# Mutations in a minibinder against a flavodoxin-like protein

The target is a bacterial flavodoxin-like domain-containing protein.

Target sequence: MPVDIIAPSHGLIWRQNPQLIVNLYKKWAEYATGPTEAGITLIYGSMYGNTENMMNAVAQGISPTGVPLEIFDAARTHVSHILPSLWTKAGVMIGAPTYEGTLFPPMAQVLEMAALKRVLNKKIAYFGSYGWSGGALKHLQKIVEPVKWELVDSFEFVGKPSDEDLRKGKEFGAAFAELIKAQG

Starting binder sequence: SHHYHFFLTPEQRADLEWILRMLQIMAEMIRRRLAAIGPGNDPERYQRLEERLEGIEEFIEEVREVLQ

The predicted pose of the binder on its target:
């Protein structure tokens, strides 16, 4: 029920005109699922350059498909510039390493903000490097579960990507782009 | 017209400013799509997008009034 959305602490904050603000948030929720572009928001995070090298290969796979693509470095881009792309594009390509058993923190922060802002129903693909133990993909899925993002494909590689890894990354990017294109 | 002033907390104001920005971006996206389709191509989709754009423009005005 919408009433449960107004927790007691939020209700105290909204006392002066609580129903007006609640109505605006309800109306926003209806518009947040509006029509999306058959395009891809690619967000990457890279600690040592390995994920960035793979990001370039993935982007090279996407480019010939003609699918609109926007690329953001999660660690160097304010989330306020990423969210509009996430909101308007149907597909999200996420590239990030595992950091201490979890998703690279700048990437996690971007995705947590998207979930908080109720960016709904994206199709996503993940690529990233791992070492002895993964964890990034599990953490990513936990963050986006409430907003029902669908993981349609993933590609993990170890350490510095080989030429074979890069070729597979290019194919991975192309396959995701064709999936997004077919839906639009 | 209204002579009322809405008293917003800083958090409420930031939230509404973010919503306004997102609505403006959505309107721009829809305008671009309308231009790409053209009024004679896929008339049902074109009409649906026009109706949605009109609703978004109206909502933008509501949020602006509250932010004033």
């Amino acid at each position: 029920m919408p009433v449960d959305i107004i927790a007691p602490s939020h209700g105290l904050i909204w006392r002066q005109n609580p129903q007006l603000i609640v109505n605006l948030y309800k109306k926003w929720a209806e518009y947040a699922t509006g029509p999306t572009e058959a395009g891809i928001t690619l967000i990457y995070g890279s600690m040592y350059g390995n994920t960035e090298n793979m990001m370039n290969a993935v982007a090279q796979g996407i480019s010939p498909t003609g699918v609109p693509l926007e690329i953001f470095d999660a660690a160097r881009t304010h989330v306020s510039h990423i969210l509009p792309s996430l909101w308007t594009k149907a597909g999200v390509m996420i590239g990030a390493p595992t950091y201490e058993g979890t998703l690279f923190p700048p990437m996690a922060q971007v995705l947590e903000m998207a979930a908080l802002k109720r960016v709904l129903n994206k199709k996503i693909a993940y690529f990233g490097s791992y070492g002895w133990s993964g964890g990034a993909l599990k953490h990513l899925q936990k963050i986006v579960e409430p907003v029902k993002w669908e993981l349609v494909d993933s590609f993990e590689f170890v350490g510095k990507p080989s030429d074979e890894d890069l070729r597979k990354g290019k194919e991975f990017g192309a396959a995701f782009a064709e999936l997004i294109k077919a839906q639009g | 017209s209204h002579h009322y002033h809405f008293f917003l907390t800083p958090e409420q104001r930031a939230d509404l400013e973010w919503i306004l920005r997102m609505l403006q971006i959505m309107a721009e996206m829809i305008r671009r799509r309308l231009a790409a389709i053209g009024p004679g191509n896929d008339p049902e989709r074109y009409q649906r997008l026009e109706e949605r754009l009109e609703g978004i423009e109206e909502f933008i005005e509501e949020v602006r009034e509250v932010l004033q």

All structures here are computed, as is every verdict on whether a mutation strengthens, weakens or maintains binding; nothing is measured.

1. What happens when the binder's first helix takes D15->N, I30->V and R33->I together? Prediction: Binding stays about the same, so the starting design remains the parent sequence. N15 keeps the hydrogen bond to the target's Y25 but, being uncharged, loses the salt bridge to its K117. The shorter V30 no longer reaches target P35, and I33 trades a hydrogen bond to the backbone of target T36 for contact with E37. These losses appear tolerable, though new contacts elsewhere may offset them.

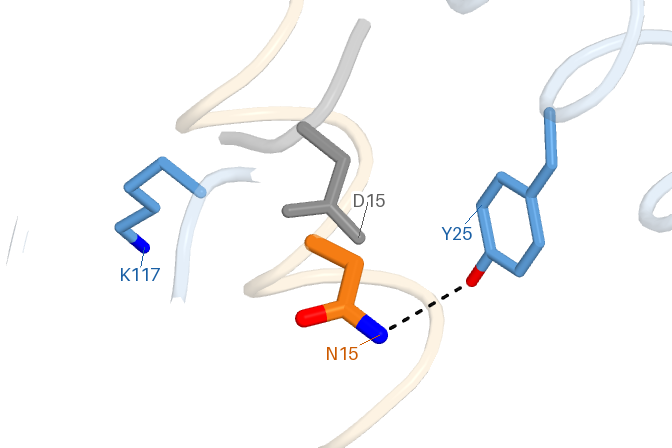
D15->N near target Y25 and K117, with the old side chain in gray, the new one in orange and target residues in blue. Throughout, dashed lines are the polar contacts of just the one model drawn; the text goes by what most predictions agree on, which may be fewer bonds.

2. How does F6->Y, in the binder's strand, affect binding? Prediction: It makes little difference and is not kept. Either ring rests against the target's L20, and the added hydroxyl finds no steady partner. Next door, binder F7 loses contact with target Q16.

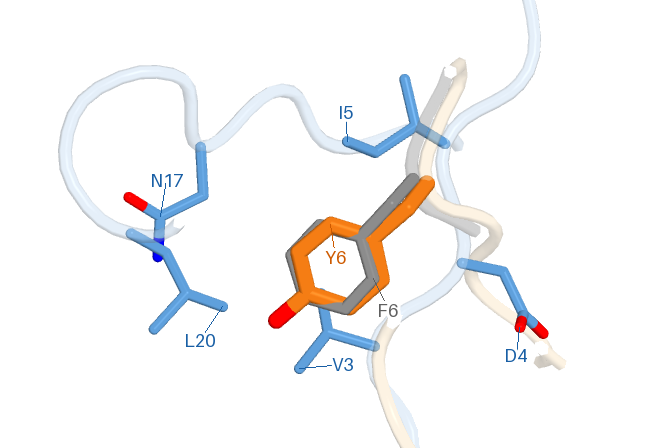
F6->Y near target N17 and L20, with the old binder laid onto the new pose.

3. What follows from L49->K in the binder's second helix? Prediction: Binding is essentially unchanged, and the parent sequence stands. Neither leucine nor lysine makes lasting contact with the target, which probably explains why a charge is tolerated here.

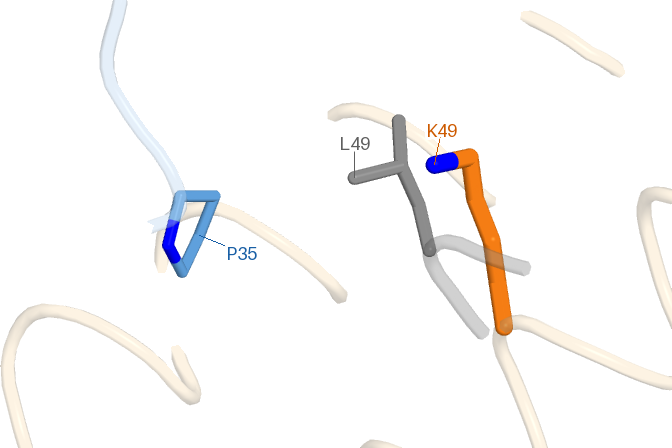
L49->K, shown with target P35.

4. What do R52->F and G55->Y do in the second helix? Prediction: The pair impairs binding and is dropped. In the parent sequence, R52 lies against the target's Y31 and P35 and hydrogen-bonds to the Y31 backbone, while the backbone of G55 also bonds to Y31. The variant cannot be placed reliably, so its contacts are unknown. Phenylalanine cannot supply arginine's hydrogen bond, and tyrosine may crowd a close approach that glycine allows.

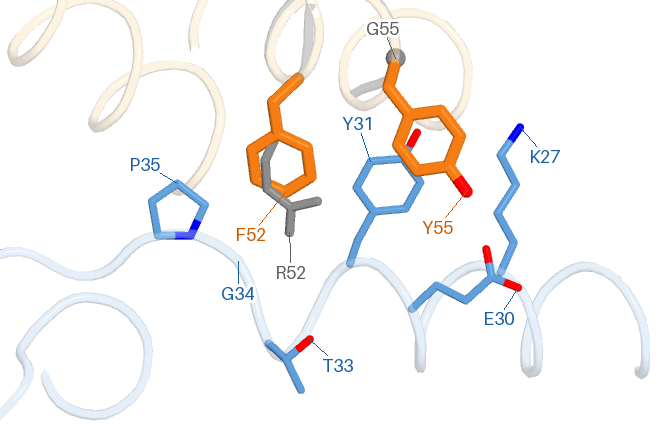
R52->F and G55->Y near target Y31, G34 and P35, with the variant laid onto the parent's pose.

5. How does the binder fare with I19->M and R21->Q in its first helix? Prediction: Binding improves, and this variant becomes the parent sequence. M19 meets the same target rings as isoleucine did, Y25 and W28, and its flexible, unbranched chain may fit them better. R21 only grazes target S80, and Q21 has no steady partner. Binder M26 also gains contact with target G34. The contacts do not reveal which mutation helps.

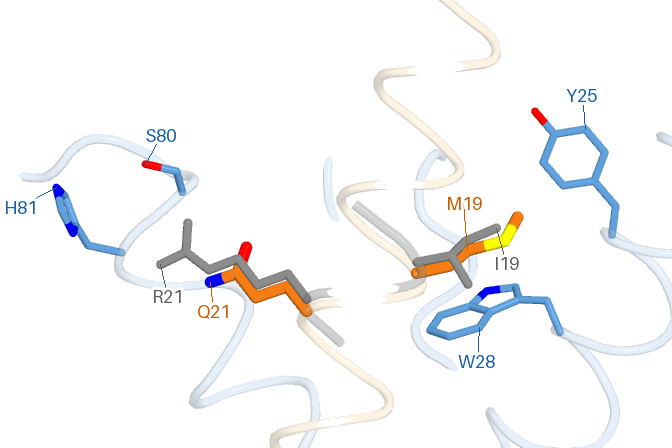
I19->M and R21->Q with target Y25, W28, S80 and H81.

6. What is the effect of M22->W in the first helix with R52->L in the second? Prediction: Binding is impaired, and neither is retained. M22 sits against the target's W28 and W87, where another tryptophan may be too bulky. Leucine cannot reproduce the hydrogen bond from R52 to the backbone of target G34. With no dependable model of this complex, both explanations are tentative.

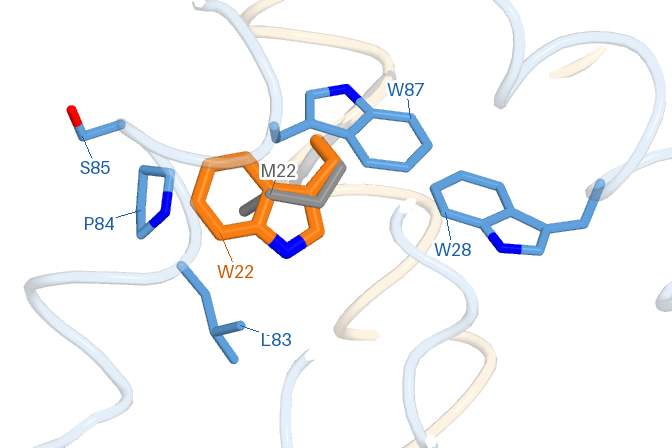
M22->W near target W28, P84 and W87, with the variant laid onto the parent's pose.

7. What does M26->R do on its own in the first helix? Prediction: It improves binding and joins the parent sequence. Arginine keeps methionine's contacts with the target's G34, P35 and W87 and adds a hydrogen bond to the P35 backbone. Binder R33 also settles against P35. The likely advantage is a long side chain with a polar tip, suited to a loop with an available backbone carbonyl.

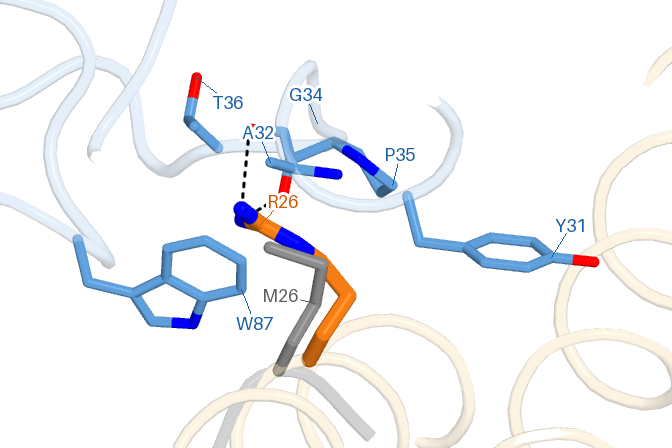
M26->R with target G34, P35, T36 and W87.

8. What happens with A14->E and R26->S, both in the first helix? Prediction: Binding improves, and both are carried forward. A14 has no steady target contact, whereas E14 forms a salt bridge with the target's K117. S26 gives up arginine's contacts with the target loop at G34 and P35 but hydrogen-bonds to W87. Binder L23 and G55 also pick up contacts with target Y31. Either new polar interaction could contribute, and this variant cannot separate them.

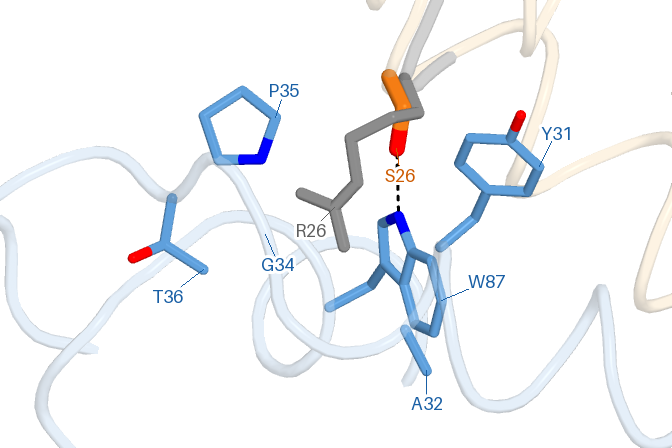
R26->S with target G34, P35 and W87.

9. How do Q12->D, L23->M and M29->Q in the first helix change binding? Prediction: They impair it severely and are discarded. Position 12 loses its hydrogen bond to the target's Q16, with aspartate only brushing W14. M23 adds target W87 to leucine's contacts with W28 and Y31. M29 lies across target T36, E37 and T88, while Q29 leaves T36 and hydrogen-bonds to E37 and the T88 backbone. Those bonds may not repay the cost of burying a polar group, but the other mutations could also be responsible.

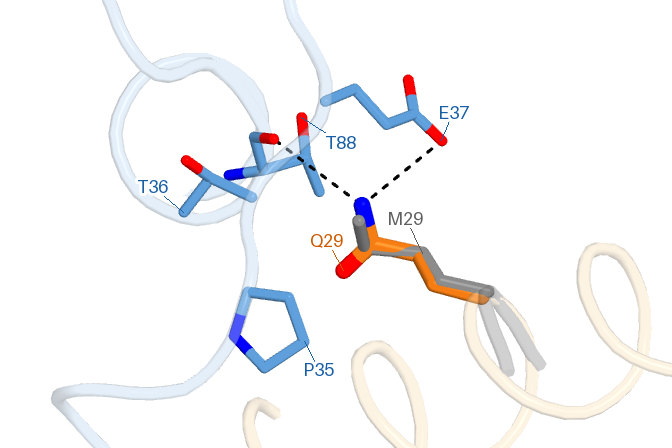
M29->Q with target T36, E37 and T88.

10. What results from S26->M in the first helix and E62->M in the second? Prediction: Binding is greatly impaired, so the parent sequence is kept. M26 touches the target's P35 and W87 but lacks serine's hydrogen bond to W87. M62 loses the salt bridge to target K27 and hardly reaches L24. Hydrogen bonds from binder W18 to target K117 and from binder M22 to target W87 also disappear. Since earlier parents carry M26, the lost salt bridge is a plausible suspect, though it is not tested alone.

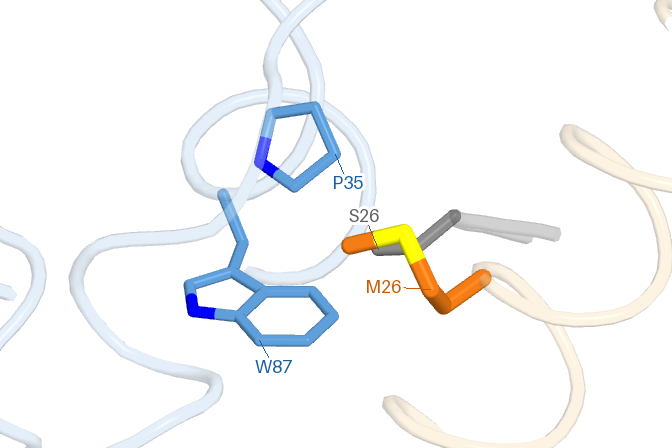
S26->M with target P35 and W87.

11. How does the first helix respond to Q21->V and M29->N? Prediction: The variant impairs binding sharply and is set aside. Position 21 goes from a glancing touch on the target's P84 to no steady contact. N29 loses methionine's contacts with target T36 and E37 and only skims T88. A short, polar side chain probably leaves this patch uncovered, although valine's weaker preference for helices could also matter.

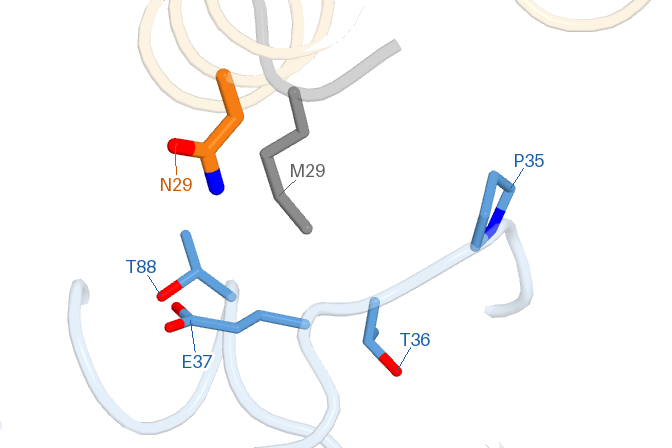
M29->N with target T36, E37 and T88.

12. What about F7->N, in the loop after the binder's strand, together with M29->Q? Prediction: Binding is heavily impaired, and both are dropped. The F7 ring rests on I13 in a target strand, while N7 makes only faint contact with G11. Q29 keeps target T88 but loses T36 and E37. Both mutations remove nonpolar surface. The recurring losses with an amide at position 29 suggest that methionine matters there, although another mutation always accompanies the change.

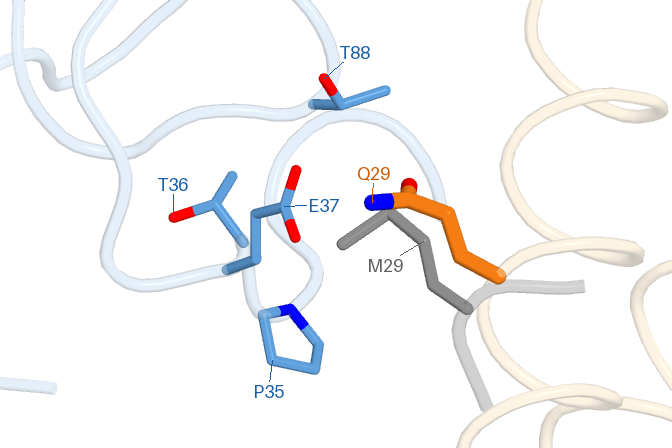
M29->Q in the variant with F7->N, shown with target T36, E37 and T88.

13. What comes of F6->Y in the strand with M22->V and L23->M in the first helix? Prediction: Binding improves, making this the new parent sequence. Y6 touches the target's R15 as well as L20, and nearby binder Y4 and H5 gain contacts with target L12, I13 and R15. The smaller V22 releases target W28 and P84 but keeps its contact and backbone hydrogen bond with W87. M23 exchanges W28 for W87 while staying on target Y31. F6->Y is neutral alone in variant 2, and L23->M is part of the weaker variant 9, so the gain may depend on the combination or on V22.

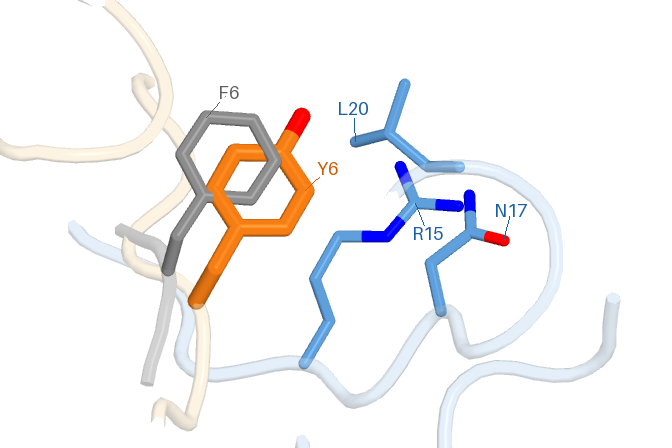
F6->Y with target R15, N17 and L20.

14. What do E11->R and I25->L do in the first helix? Prediction: Binding holds roughly steady, and neither is adopted. E11 has only marginal contact with the target's Y25, as does R11 with Y25 and L116, so reversing this charge seems to matter little. L25 keeps isoleucine's contact with target P84 and trades W87 for T88, apparently an even exchange between similar nonpolar side chains.

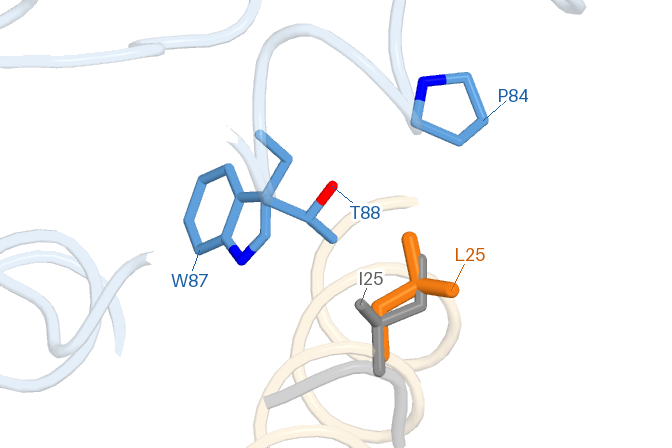
I25->L with target P84, W87 and T88.

15. What follows from L8->R in the loop, L16->F in the first helix and R52->G in the second? Prediction: Together they strongly impair binding and are rejected. Position 8 loses a slight touch on the target's I21, while F16 extends leucine's contact with target L24 to I21 and Y25. Glycine removes everything R52 supplies: contact with target Y31 and hydrogen bonds to T33 and the backbones of E30 and G34. The binder's strand also loses contacts with target I13 and R15. Losing R52 is a likely cause, consistent with variants 4 and 6, but none isolates it.

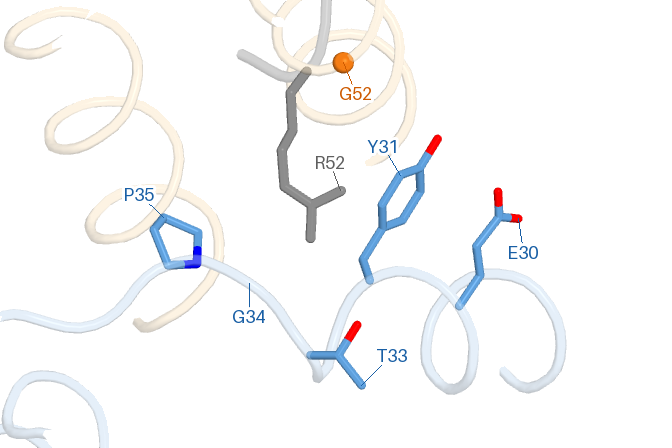
R52->G with target E30, Y31, T33 and G34.

16. How does binding respond to Y4->A in the strand and F59->S in the second helix? Prediction: It is impaired by a wide margin, and the parent sequence stays. A4 loses tyrosine's contacts with the target's I13 and R15. F59 nestles among target L24, K27, W28 and Y31, whereas S59 offers only a hydrogen bond to K27. The binder shifts position, and its H5 loses a backbone hydrogen bond to target I13. Removing the two rings probably loosens separate anchoring sites.

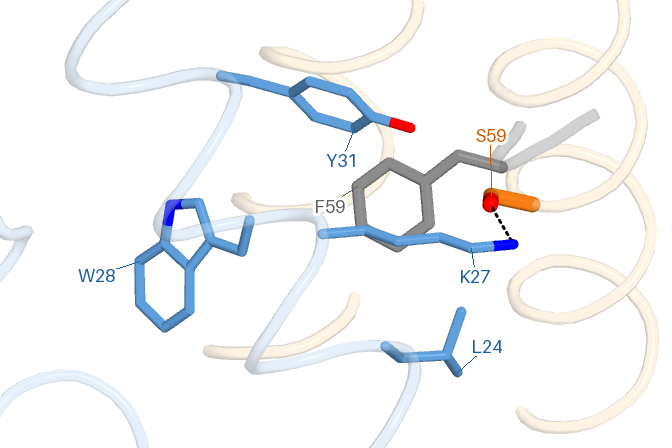
F59->S with target L24, K27, W28 and Y31.

17. What happens when E11->P accompanies I25->L in the first helix? Prediction: Binding is about level, and the mutations are not kept. Like glutamate, P11 just grazes the target's Y25. Proline often disrupts helices but is probably tolerated this near the start of one. L25 again contacts target P84 and T88 in place of P84 and W87.

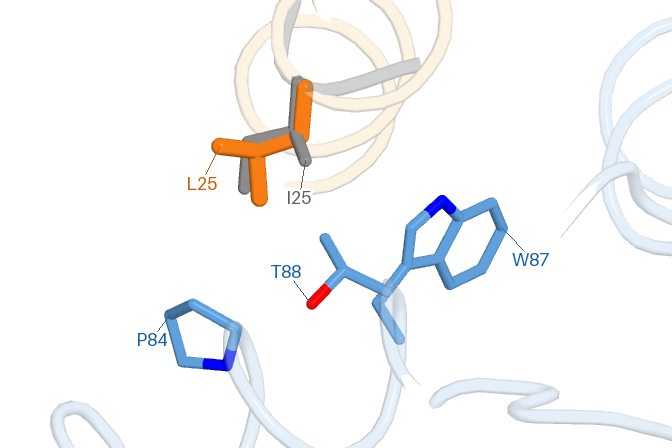
I25->L in the variant with E11->P, shown with target P84, W87 and T88.

The best design overall is variant 13, which is predicted to bind far better than the starting design. It carries F6->Y, A14->E, I19->M, R21->Q, M22->V, L23->M and M26->S.

Final binder sequence: SHHYHYFLTPEQREDLEWMLQVMQISAEMIRRRLAAIGPGNDPERYQRLEERLEGIEEFIEEVREVLQ

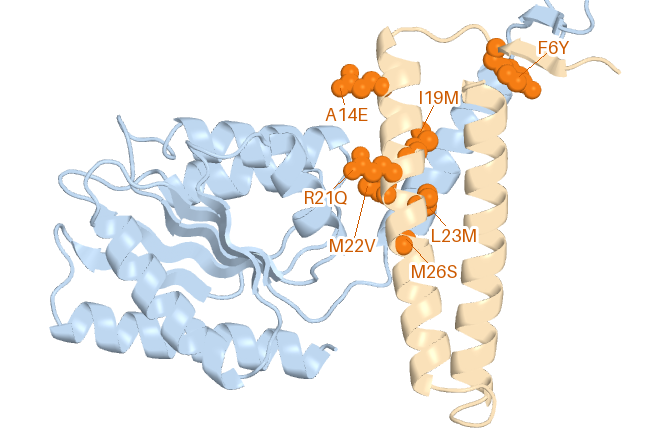
The final complex, with the target in pale blue, the binder in pale orange and side chains that differ from the start as orange spheres.

The predictions favor a binder that covers the target's helical face at L20, L24, Y25, W28 and Y31 with nonpolar side chains: L16, M19, M23, I56, V66 and the F59 ring. Around target W87, they favor a compact residue at binder position 22 and a polar one at 26, either serine bonding to W87 or arginine reaching the P35 backbone. Binder M29 covers target T36 and T88, while R52 supplies hydrogen bonds to target E30, T33 and G34. Acidic E14 and E62 complement the target's K117 and K27. At the binder's N-terminal end, the backbone pairs with the target strand at I13 and R15, supported by rings at positions 4, 6 and 7.

Binder positions 11 and 49 appear permissive, and 25 accepts isoleucine or leucine. The predictions weigh against replacing R52, putting an amide at 29, adding bulk at 22 or 55, removing the charge at 62, or shrinking the rings at 4, 7 and 59, though each of these cautions rests on variants with more than one mutation.